# Reviewing a minibinder for 4-oxalocrotonate tautomerase

The target is a bacterial 4-oxalocrotonate tautomerase, or possibly one domain of it. The site combines a helix near the C-terminus, which presents hydrophobic side chains flanked by charged ones, with an earlier helical segment and neighboring loops.

Target sequence: MPFINMTVREGALTTEQRHETMARLTDALMFWEKVPETPAARKIMKGWVYEVAADADYIGGSPDHEKPFYFIEVRILSGRLDVLGKQGIIRDFAEIIMRIENSERTPENLRRVWVTINELDRDDWGIGGHTDWLRDYTSALEELS

Starting binder, a helical minibinder of 77 residues: SSELDELIATLLRLAEKQLRKHAAKGWSDPKDIAYYEELRAESKRVRTDADKEMLAEKLIFFTYDLVDRFAAKKAAQ

All structures and binding outcomes here come from computation, not measurement. Each design adds substitutions to the best binder so far, called the working design. Substitutions and numbered helices always belong to the binder.

## E3Y/I60M

Glu3 in helix 1 forms a salt bridge with target Arg135, and Ile60 in helix 3 rests against target Leu134, Tyr137 and Leu141. For the binder carrying E3Y/I60M, predicted association is about on par with the working design, which stays unchanged.

Tyr3 lies against target Arg135 and hydrogen-bonds to Asp132, perhaps compensating for the lost salt bridge. Met60 trades target Leu141 for Trp133, keeping its contacts hydrophobic.

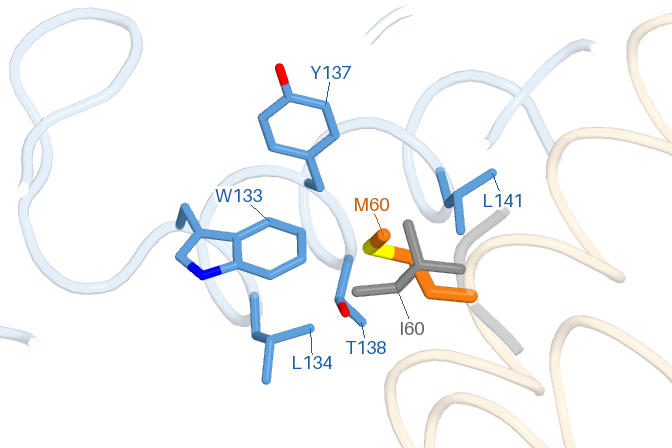
I60M is shown with the old side chain gray, the new one orange, and target Trp133, Leu134, Tyr137 and Leu141 blue. The close-ups each come from a single predicted structure, whose polar contacts are dashed; the text follows the consensus of the predictions, so the two can differ.

## E53Q/D65S

In helix 3, Glu53 pairs with target Arg122 and touches Leu134, while Asp65 meets target Thr38. The E53Q/D65S variant's predicted affinity decreases.

Gln53 keeps both neighbors but loses the salt bridge, and Ser65 makes no lasting contact. Either loss could account for the decline.

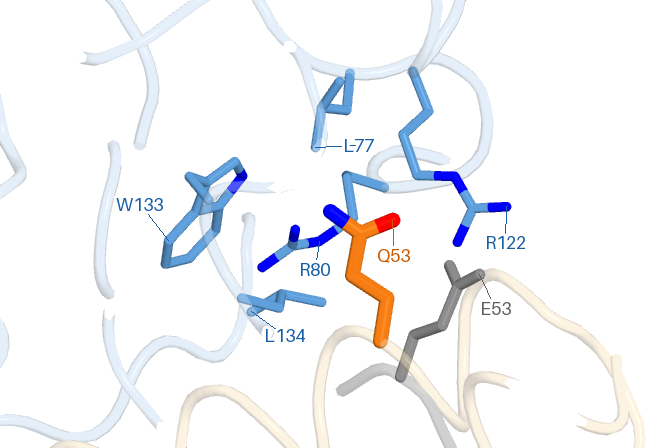
E53Q is shown with target Arg80, Arg122 and Leu134.

## L14F/K58A

Leu14 in helix 1 lies against target Leu141 and Glu142, and Lys58 in helix 3 against target Pro36. What L14F/K58A does is reduce predicted binding.

The binder can no longer be placed reliably, so contacts cannot explain the result. Crowding by the larger ring and loss of the lysine contact are both possibilities.

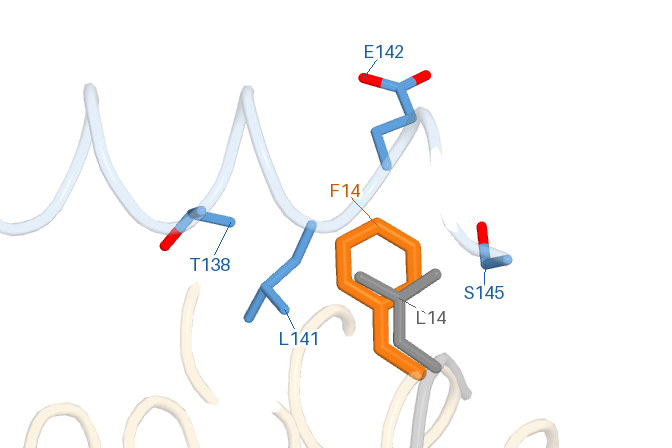
L14F is shown with target Thr138, Leu141, Glu142 and Ser145.

## Q18E/F61N

Gln18 in helix 1 grazes target Ser145, while Phe61 in helix 3 covers target Ala40, Ala41, Ile44 and Trp133. With Q18E/F61N, modelled association is disfavored relative to the working design.

Glu18 hydrogen-bonds to target Ser145, but Asn61 retains only the two alanines. Putting a polar amide on a hydrophobic patch probably costs more than the new bond returns.

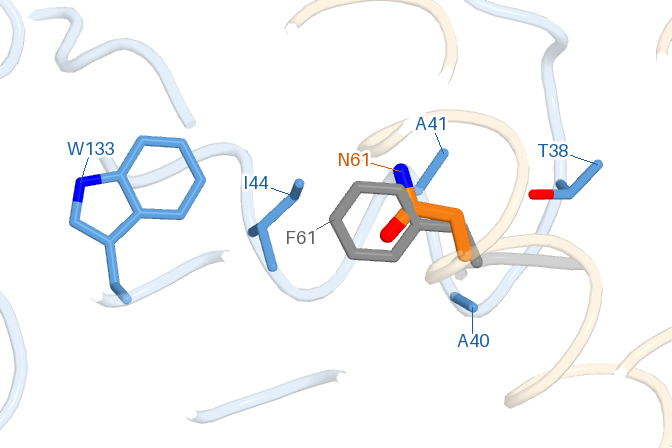
F61N is shown with target Ala40, Ala41, Ile44 and Trp133.

## L14I/Y64E

Binder Leu14 contacts target Leu141 and Glu142, and Tyr64 in helix 3 shares Leu141. The L14I/Y64E variant's computed affinity is roughly maintained, and the substitutions are not adopted.

Both new residues keep those partners. Isoleucine preserves leucine's size and hydrophobicity, and position 64 appears not to need a ring.

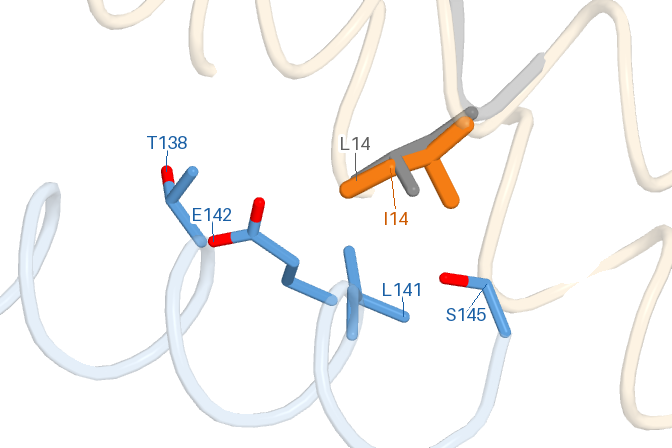
L14I is shown with target Leu141 and Glu142.

## E3T/Y64F

This design replaces binder Glu3, the partner of target Arg135, and binder Tyr64, beside target Leu141. E3T/Y64F leaves predicted binding essentially as it was, so the working design stands.

Thr3 only brushes target Arg135, while Phe64 reaches target Tyr137, Leu141 and Leu144. The wider hydrophobic contact may offset the lost salt bridge, or neither may matter much.

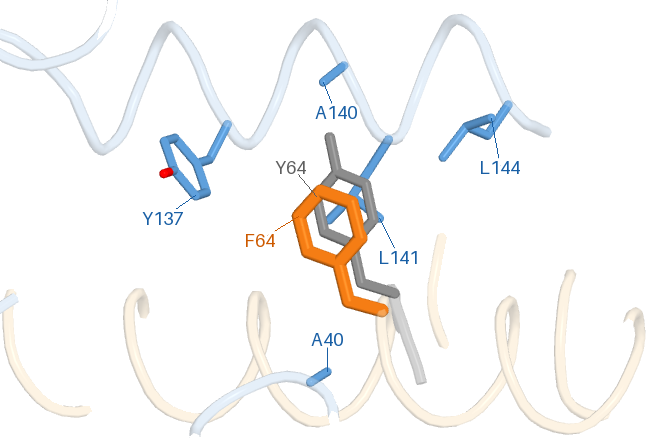
Y64F is shown with target Tyr137, Leu141 and Leu144.

## Y35T/F61K

Tyr35 in helix 2 lightly touches target Pro36, and binder Phe61 occupies the patch around target Ile44. For the binder carrying Y35T/F61K, association is predicted to be less favorable.

No dependable binding arrangement emerges. Burying a charged lysine against nonpolar residues is a plausible cause, though Y35T may contribute.

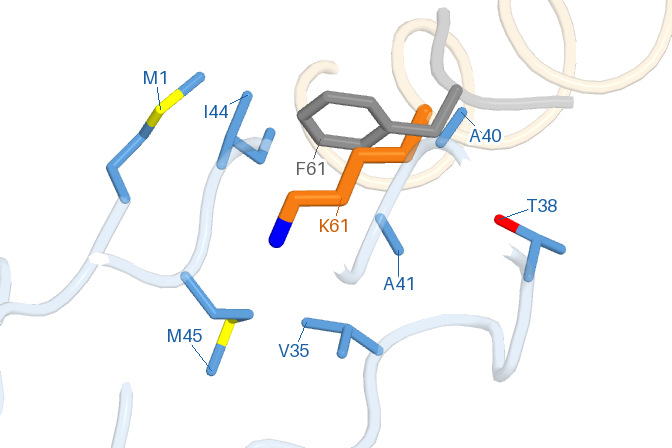
F61K is shown with target Ala40, Ala41, Ile44 and Met45.

## A50Q/F61V

Ala50 in helix 3 has no persistent target contact, while Phe61 meets target Ala40, Ala41, Ile44 and Trp133. The A50Q/F61V variant's predicted affinity increases, and it becomes the working design.

Val61 keeps all those partners except Trp133, and Gln50 skims target Ser78 and Gly79. Binder Glu57 shifts from target Trp133 to Ile44 and gains a hydrogen bond to the backbone of target Met1. A smaller side chain that is still hydrophobic may let helix 3 seat better, although neither substitution is tested alone.

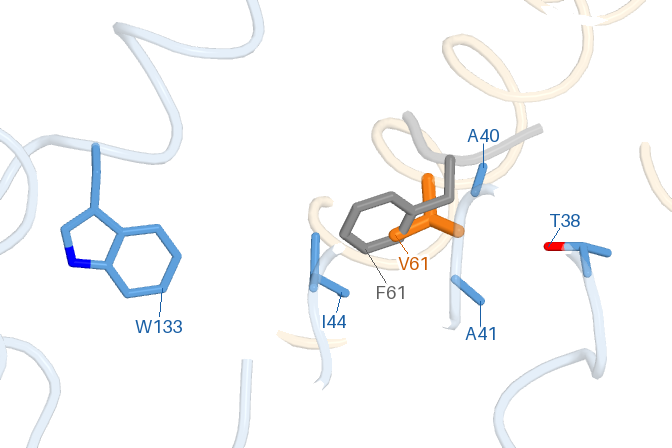
F61V is shown with target Ala40, Ala41, Ile44 and Trp133.

## L4I/D65A

Leu4 in helix 1 makes marginal contact with target Leu134, and binder Asp65 sits against target Thr38. The effect of L4I/D65A is to weaken modelled binding.

Ile4 remains marginal, while Ala65 touches target Ala40 instead of Thr38. The likelier cost is removing a carboxylate that can accept hydrogen bonds in this region.

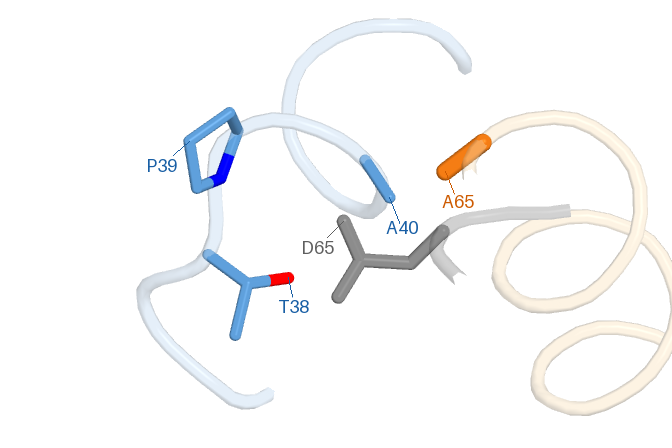
D65A is shown with target Thr38, Pro39 and Ala40.

## I60F/T63W

Binder Ile60 contacts target Leu134, Tyr137 and Leu141, and Thr63, a turn along helix 3, also meets Leu141. With I60F/T63W, predicted association is strongly disfavored.

The binder's placement becomes uncertain, leaving no contacts to interpret. Two large rings aimed at the same target helix may be more than the interface can hold.

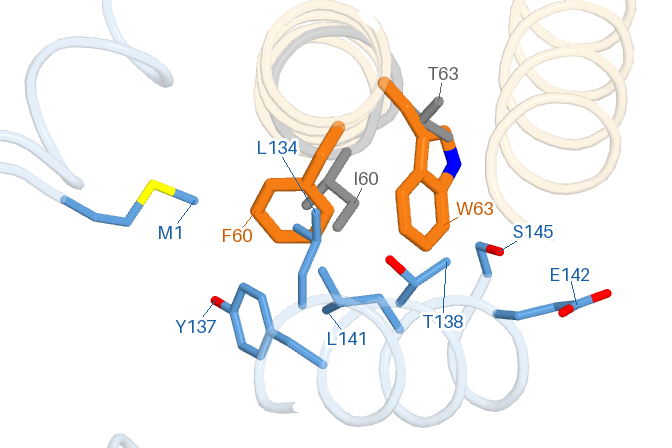
I60F and T63W are shown with target Leu134, Tyr137 and Leu141.

## L14E/D65E

Binder Leu14 rests on target Leu141 and Glu142, and binder Asp65 on target Thr38. The L14E/D65E variant's computed affinity falls.

Glu14 hydrogen-bonds to target Ser145 but loses Leu141 and brings its negative charge close to Glu142. Glu65 leaves target Thr38 and bonds to the backbone of Ala40. Repulsion and lost hydrophobic contact probably outweigh the new bonds.

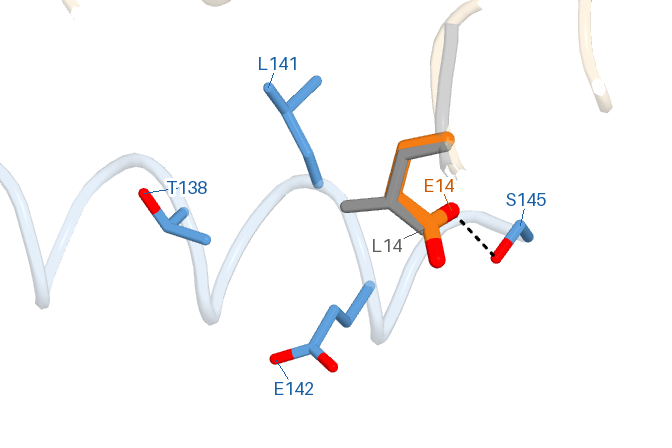
L14E is shown with target Leu141, Glu142 and Ser145.

## K17N/I60W

Lys17 in helix 1 touches target Ser145, and binder Ile60 sits among target Leu134, Tyr137 and Leu141. What K17N/I60W does is lower expected binding.

Asn17 loses steady contact. Trp60 reaches target Ile44, Tyr137, Thr138 and Leu141 and bonds to the Tyr137 backbone, but gives up Leu134. Binder Thr10 and Leu14 also lose contacts, suggesting that the bulky indole pushes helix 1 away from the target.

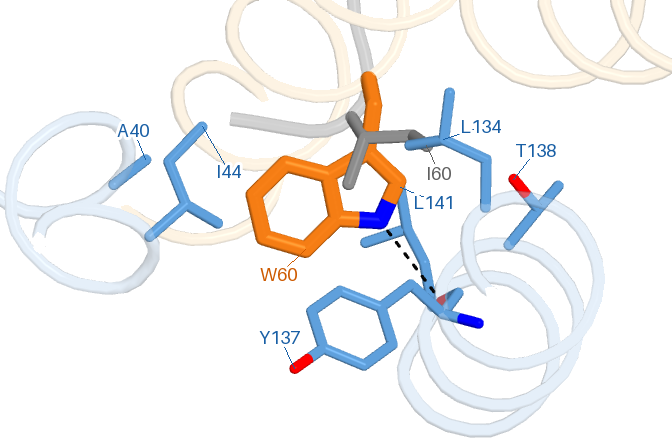
I60W is shown with target Ile44, Tyr137, Thr138 and Leu141.

## A56T/R69E

In helix 3, Ala56 touches target Leu134, while Arg69 has no stable partner on the target. For the binder carrying A56T/R69E, predicted association is strongly favored, and this becomes the working design.

Thr56 still meets target Leu134, and Glu69 makes no steady contact. Binder Gln50 settles against target Ser78, but binder Asp68 loses its salt bridge to target Lys43, and binder Glu3 and Glu57 approach like charges. These contacts do not explain so large a gain. Threonine may fill space better, or the charge reversal may act at longer range.

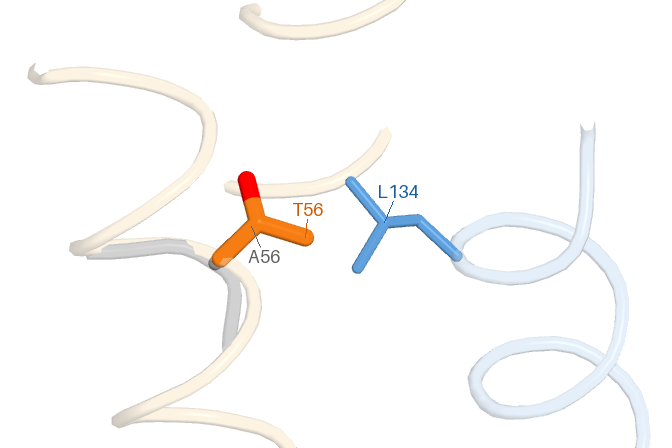
A56T is shown with target Leu134.

## Q50H/T63M

Binder Gln50 lies against target Ser78 in a loop, and binder Thr63 against target Leu141. The Q50H/T63M variant's modelled affinity decreases.

His50 bonds to the backbone of target Ser78 and touches Gly79, and Met63 keeps target Leu141. Binder Asp68 regains its salt bridge, while binder Tyr35 loses target Pro36. These mixed changes offer no clear explanation.

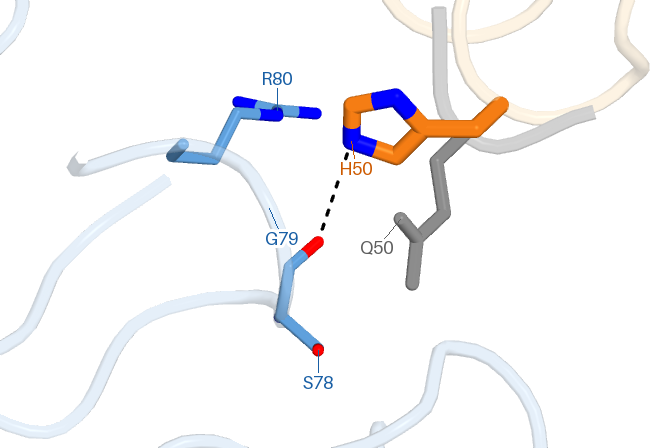
Q50H is shown with target Ser78, Gly79 and Arg80.

## L14N/T56F

Binder Leu14 contacts target Leu141 and Glu142, and binder Thr56 contacts target Leu134. L14N/T56F sharply reduces predicted binding.

The modelled complex is too uncertain to read. Asparagine probably suits the leucine contact poorly, while phenylalanine may overfill a space that accepts alanine or threonine.

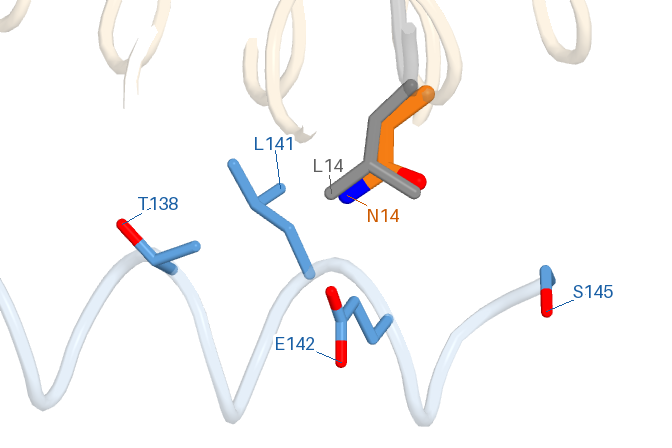
L14N is shown with target Leu141 and Glu142.

## E53Q/I60N

Binder Glu53 forms its salt bridge with target Arg122, and binder Ile60 meets target Leu134, Tyr137 and Leu141. With E53Q/I60N, computed association is far less favorable than for the working design.

The binder finds no well-defined position. Removing a charge pair while making a central hydrophobic residue polar probably undermines both contacts.

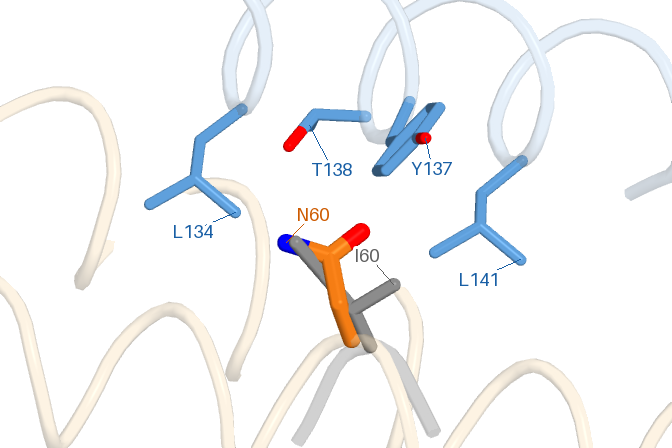
I60N is shown with target Leu134, Tyr137 and Leu141.

## A50Q/A56T/F61V/R69E

The best design overall carries A50Q/F61V and A56T/R69E. It is predicted to bind far better than the starting binder, and its interface is modelled with confidence.

Final sequence: SSELDELIATLLRLAEKQLRKHAAKGWSDPKDIAYYEELRAESKRVRTDQDKEMLTEKLIVFTYDLVDEFAAKKAAQ

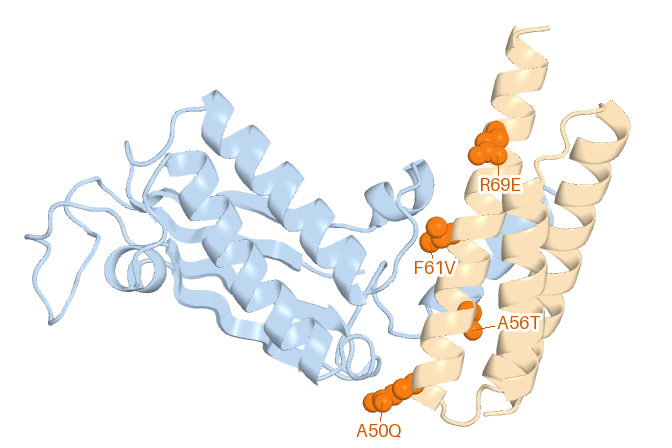
The whole final complex is shown with the target pale blue, the binder pale orange and the A50Q/A56T/F61V/R69E side chains as orange spheres.

## What this target wants from a binder

The predictions favor moderately sized hydrophobic side chains from helices 1 and 3 along target Leu134, Tyr137, Thr138 and Leu141. Binder Leu7, Leu11, Leu14 and Ile60 supply them, with isoleucine tolerated at 14 and methionine at 60. Designs with aromatic or polar residues at 14 or 60 fare worse. At binder position 61, facing target Ala40 and Ala41, compact valine is favored, while asparagine and lysine are best avoided. Threonine suits binder positions 56 and 63, where larger residues appear only in designs predicted to bind more weakly.

Around this core, the predictions favor keeping binder Glu53 paired with target Arg122, and binder Asp65 hydrogen-bonded to target Thr38 and the Ala40 backbone. Binder Glu57 and Arg13 form further salt bridges, to target Arg80 and Glu142 respectively, though neither is varied. Binder positions 3 and 64 appear permissive.

Because every substitution comes with a partner, these preferences are inferences, and Gln50 and Glu69 are worth keeping alongside Val61 and Thr56. Overall, the predictions favor a snug nonpolar core ringed by polar partners, without added bulk or charge in its center.